Engineer: The target is peptidyl-prolyl cis-trans isomerase C, with this sequence: MSTIAASHILVEQKFEAEDLLKKLGEGESFADLAKKFSKCPSGQNGGQLGEFGKGQMVLPFEQAAFGLDVDQVSEPVQTQFGYHLILRTK

The binder is an antibody Fv that starts as: VH: QITLKESGPTLVKPTQTLTLTCTFSGFSLGTSDVNVSWIRQPPGKALEWLASIYFTGEKANNPSLKSRLTVTKDTSKNQVVLTMTNMDPVDTATYYCARTPDKMFSPLTFGVWGQGTLVTVSS VL: DIQMTQSPSSLSTSVGDRVTITCRASQGISSYLAWYQQKPGKAPKLLIYAASSLQSGVASRFSGSGSGTDFTFTISSLQPEDVATYFCQQTYDTSSTFGQGTKLEIK

The predicted pose of the binder on its target:
């Protein structure tokens, strides 16, 4: 398989990502949290990134995203942009 | 149609500060997850990455140029600006702005380029 | 900085020939490599990203392969319009670097 699909939430600090994981565990919507808290413009669309293959994302993001099962949310992933939570959707 | 256009002086004297502006058309810097970079090319030589400004507003500069570079983004004007201090004749080059493809926290892959502007540094 | 070494520095060959250009990274970069074509007086044009993915609108005679440190760019059948300089670029880290370029000419 050459591509996957994912959504993400980008925050500045690790503790912010951990707080969002807690909210997800309490049943809050990933898309709603992305709209409210993500630093990325994509947050306005629920954090959706669409489909991507290897080499298209920065390496830490790629490694985390391709290691997820469908519907799984990652632990906080640090990139040069901050901390991501990643939800694999395909 | 997405376009990038570099503007600024074409002749600069040694020690002066160069300011170049990249103006974007066909998309909004404020709503796009794209990174913008400045790259230069001395006549007949290889490309050299200078600086980037990310969709988050964070910046990266080529360490070999130290603090000579400042990059800023003005989303209301759809512009990115490069400032390079203490120009020297070896800095004579064509200066390009470029952006990453859409939907990518990609590596700095330059999918869309401006036409470039030649800046000559001479007395 | 990750050093990118291209080979050869120049190449002269005939229309219809297969062209191969290599790029070597000073450390592993996974598949984070792009290839560009640049014609005189023009901006570079992205041909290949992610080592082997063809950019939209690029002719299928262009291809890329490799991962890690050794990468290959291929033109399956050289056309007259392919006369240009070709550059690789590592896109692995923020201090992105380019190869020195390969000038391709038709004999």

What is the site like?

Analyst: It combines strand residues H8, L10, L49 and H84, helix residues P41, L59, F61 and E62, and loops around C40, M57 and F81. Bare names belong to the target, while H: and L: mark the binder's heavy and light chains, each numbered sequentially. All structures and binding changes here are computed predictions, unconfirmed by measurement.

Engineer: What does L:T94Q do?

Analyst: It scores about level with the start. L:T94 only grazes Q80, and glutamine finds no lasting contact, so threonine stays.

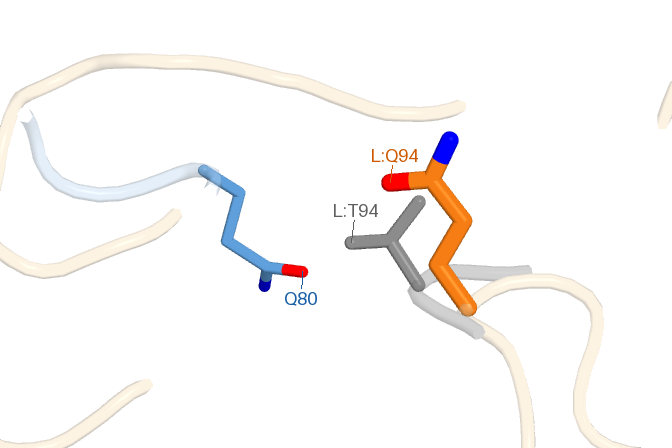
L:T94Q beside target Q80, with the old side chain gray, the new one orange and the target blue. In every panel, a dashed line is a polar contact in that particular model; the text counts only contacts that most of the models share.

Engineer: And H:F105L, in CDR-H3?

Analyst: This mutant scores far above the start and becomes the best design so far. Leucine keeps phenylalanine's packing against H8, L49, F61, F81 and H84, along with the main-chain hydrogen bond to V58, but gives up C40 and M57. Meanwhile H:M104 reaches L49 and L:Y49 leaves Q56. A smaller hydrophobic side chain may fit this ring-lined pocket with less strain.

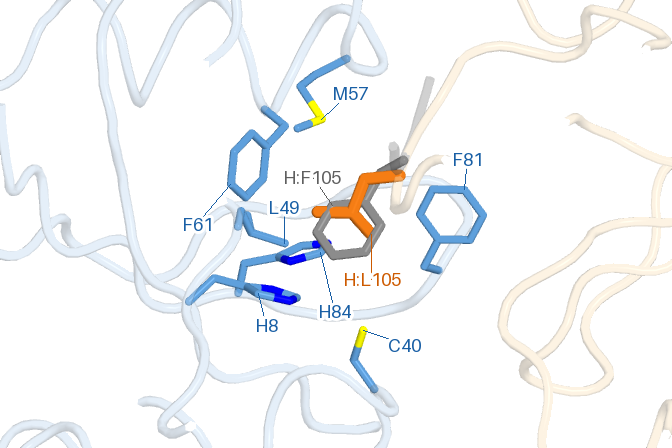
H:F105L among target H8, C40, L49, M57, F61, F81 and H84.

Engineer: How does H:F55Y fare?

Analyst: It scores far below the best design so far. In CDR-H2, H:F55 rests against L10, C40, P41 and F81, whereas tyrosine retains only F81. The added hydroxyl is probably hard to accommodate on so nonpolar a patch.

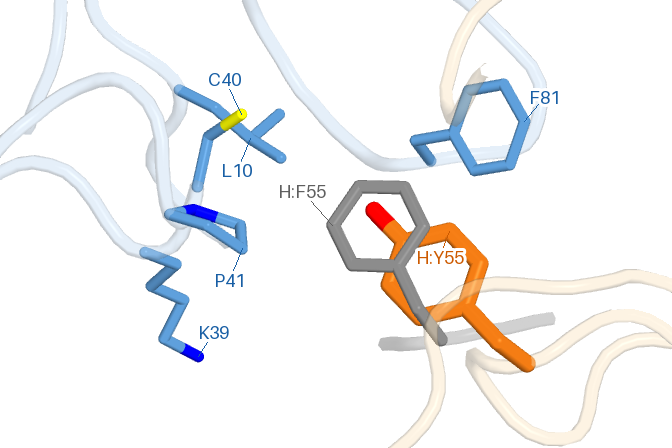
H:F55Y with target L10, K39, C40, P41 and F81.

Engineer: What about H:L105Q?

Analyst: That scores far below the leucine version. No reliable binding arrangement emerges, so glutamine's contacts are unknown. Burying a polar amide where leucine meets L49, F61 and F81 would plausibly be costly.

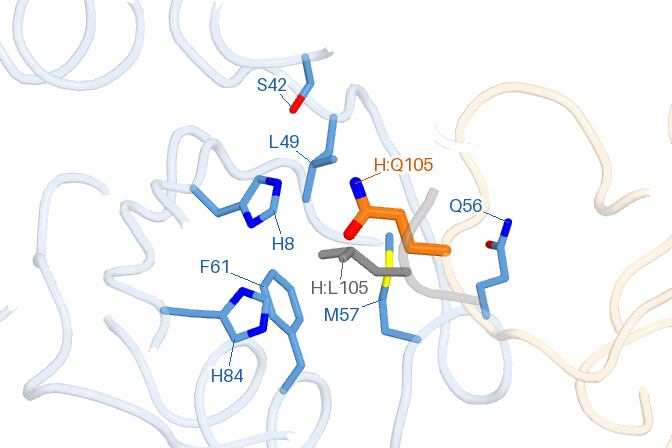
H:L105Q with target residues including H8, L49, M57, F61 and H84.

Engineer: And H:Y54S + L:Y32M together?

Analyst: The pair scores far below the best design so far and cannot be placed on the target with confidence. H:Y54 normally lies against Q80 and F81. In CDR-L1, L:Y32 touches G55, L59 and E62, hydrogen bonding to E62 and the backbone of M57 and L59. Serine lacks the ring and methionine the hydroxyl as well, so either substitution could be responsible.

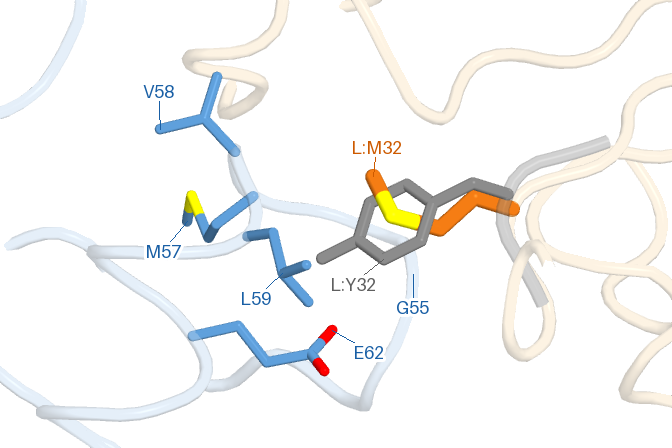
L:Y32M with target G55, M57, V58, L59 and E62.

Engineer: What happens with L:T94Y?

Analyst: It scores below the best design so far, in which this CDR-L3 threonine sits against Q80. Tyrosine only brushes Q80, although H:Y54 gains a hydrogen bond there. Since glutamine loses contact without penalty, the ring's bulk may be the difficulty.

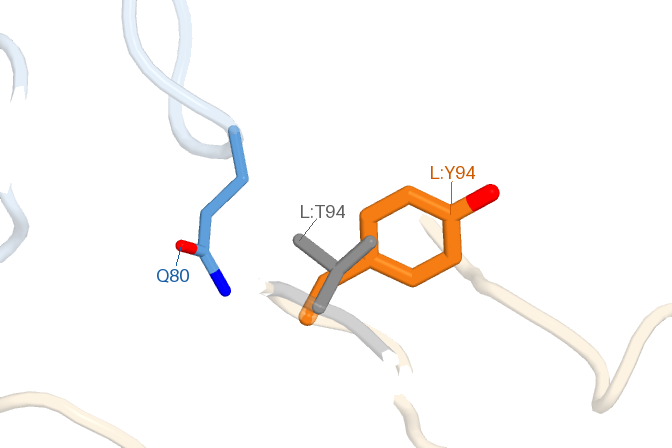
L:T94Y next to target Q80.

Engineer: How about H:P107W?

Analyst: Tryptophan scores far below proline and leaves the complex without a dependable model. H:P107 fits against Q56 and M57. A large indole may crowd that loop, and losing proline's rigidity could also reshape CDR-H3.

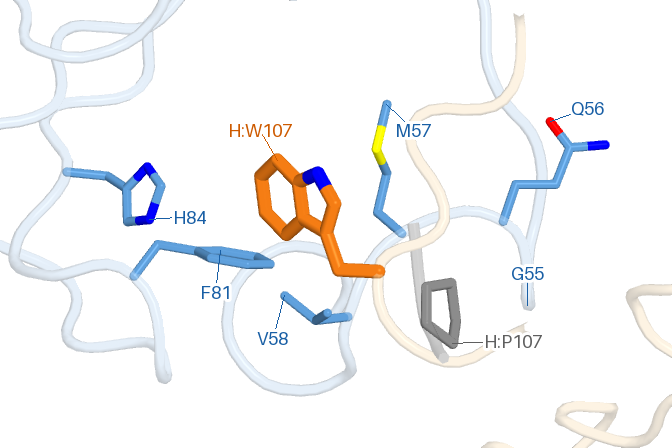
H:P107W laid onto the earlier design's pose, with target G55, Q56, M57, V58, F81 and H84.

Engineer: Where does H:L105I land?

Analyst: It scores about the same as leucine, which stays. Isoleucine preserves the contacts with H8, F61, F81 and H84 and the bond to V58. It loses L49, while L:Y49 regains Q56. The pocket seems to accept either branching pattern at this size.

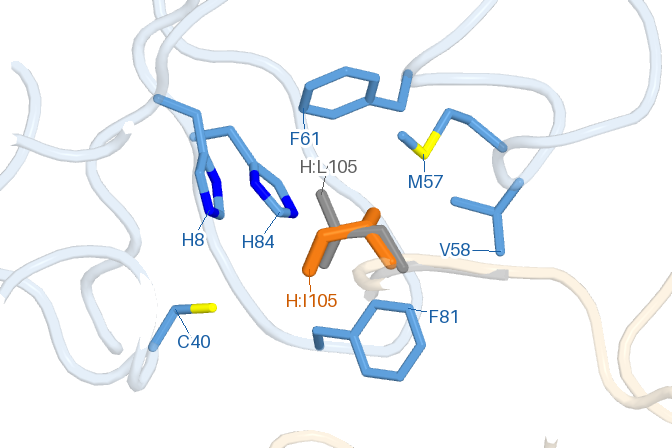
H:L105I among target H8, C40, M57, V58, F61, F81 and H84.

Engineer: And L:Y92S?

Analyst: This one scores below the best design so far. The CDR-L3 tyrosine leans on L59, which serine hardly reaches, and H:L105 trades L49 for M57. Uncovering the hydrophobic L59 is a likely cost.

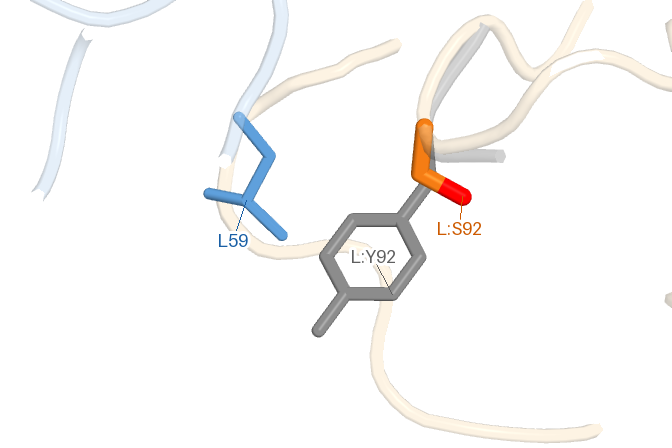
L:Y92S beside target L59.

Engineer: What comes of H:E58N + H:M104P?

Analyst: The mutant scores above the best design so far, and both substitutions carry forward. Where H:E58 only skims Q80, asparagine hydrogen bonds to its backbone. Proline keeps methionine's contact with L49 but drops P41 and S42. Elsewhere, H:N35 meets F81, H:L105 meets M57 and L:Y49 meets Q56. The new bond or a stiffer CDR-H3 might help, but their effects cannot be separated.

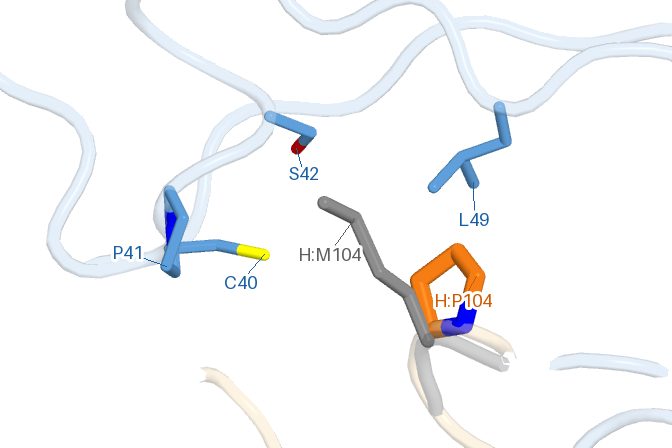
H:M104P with target C40, P41, S42 and L49.

Engineer: What does H:L105Y give?

Analyst: It scores far below the best design so far. Tyrosine hydrogen bonds to H8, adds L10 and C40, and keeps the bond to V58, but it loses M57, and H:N35 leaves F81. As with phenylalanine, the ring probably overfills the pocket, so extra contacts need not mean a better fit.

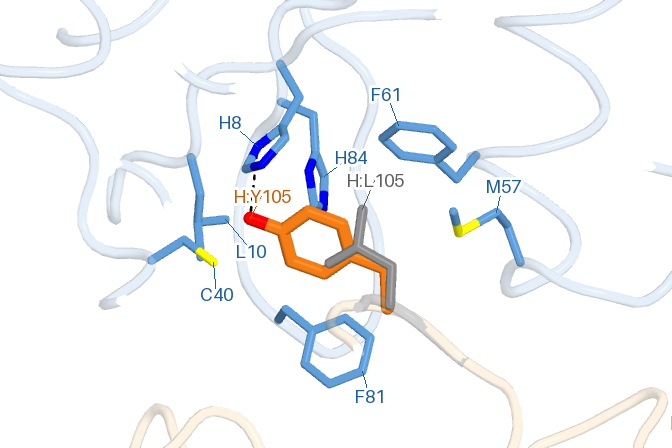
H:L105Y among target H8, L10, C40, M57, F61, F81 and H84.

Engineer: And H:T109Y?

Analyst: Tyrosine scores above threonine and joins the best design so far. H:T109 has no persistent contact with the target, while the longer side chain hydrogen bonds to the backbone of G55. Its reach apparently gives CDR-H3 another attachment, at a glycine whose main chain no side chain shields.

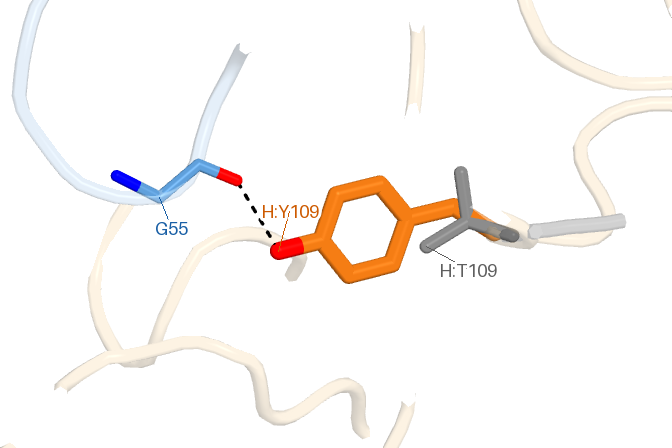
H:T109Y beside target G55.

Engineer: How does H:F55L + H:P107D compare?

Analyst: It scores far below the best design so far. Leucine holds C40 and F81 but loses L10 and P41, though H:T56 picks up L10. Aspartate merely grazes V58, where proline nestles against Q56, M57 and V58. Reduced hydrophobic coverage, a poorly placed charge or both could explain it.

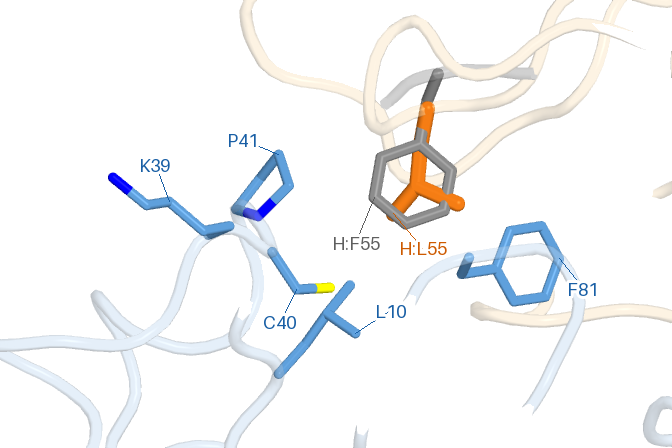
H:F55L with target L10, K39, C40, P41 and F81.

Engineer: What about H:D33G + H:N35S, in CDR-H1?

Analyst: The pair scores roughly even with the best design so far and is not kept. Glycine mostly loses aspartate's contact with P41, and serine, like asparagine in this design, only skims F81. H:K103 gains a hydrogen bond to the E51 backbone and H:P104 reaches C40, which may compensate.

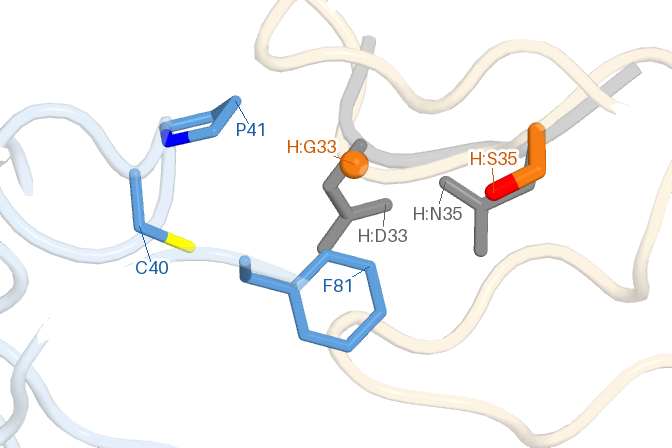
H:D33G + H:N35S with target C40, P41 and F81.

Engineer: And H:T56S?

Analyst: Serine scores on a par with threonine, which remains. Both rest on F81, and serine adds a hydrogen bond to its backbone. The contacts do not explain why that brings no gain.

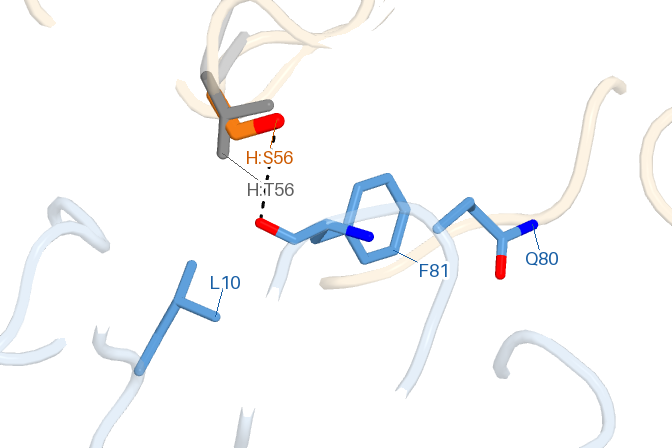
H:T56S with target L10, Q80 and F81.

Engineer: Which design is best overall?

Analyst: H:E58N + H:M104P + H:F105L + H:T109Y, which scores far above the start and has a confidently predicted interface. Its sequence is: VH: QITLKESGPTLVKPTQTLTLTCTFSGFSLGTSDVNVSWIRQPPGKALEWLASIYFTGNKANNPSLKSRLTVTKDTSKNQVVLTMTNMDPVDTATYYCARTPDKPLSPLYFGVWGQGTLVTVSS VL: DIQMTQSPSSLSTSVGDRVTITCRASQGISSYLAWYQQKPGKAPKLLIYAASSLQSGVASRFSGSGSGTDFTFTISSLQPEDVATYFCQQTYDTSSTFGQGTKLEIK

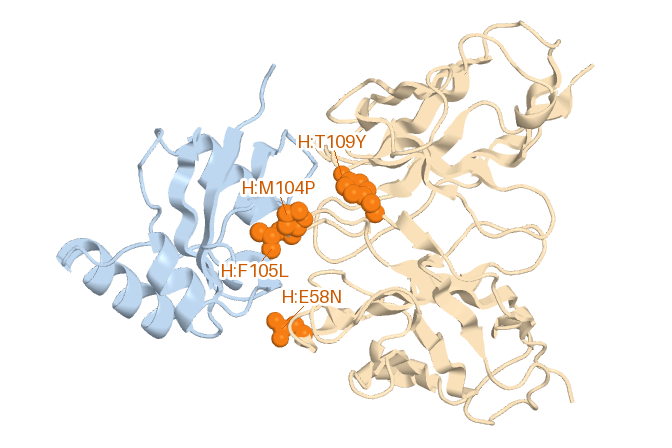
The whole final complex, with the target pale blue, the binder pale orange and side chains that differ from the start as orange spheres.

Engineer: So what does this target want from a binder?

Analyst: The predictions favor leucine or isoleucine at H:105, seated among H8, F61, F81 and H84 with its backbone bonded to V58. Around it they favor phenylalanine at H:55 on the nonpolar patch by L10, tyrosine at L:92 over L59, and tyrosine at H:109 reaching G55. Proline suits H:107 along Q56 to V58. H:N58 and H:P104 are supported only as a pair, as is keeping H:Y54 and L:Y32.

They argue against aromatic rings or glutamine at H:105, tyrosine at H:55 or L:94, tryptophan at H:107 and serine at L:92. Smaller residues at H:33, H:35 and H:56 appear to be tolerated.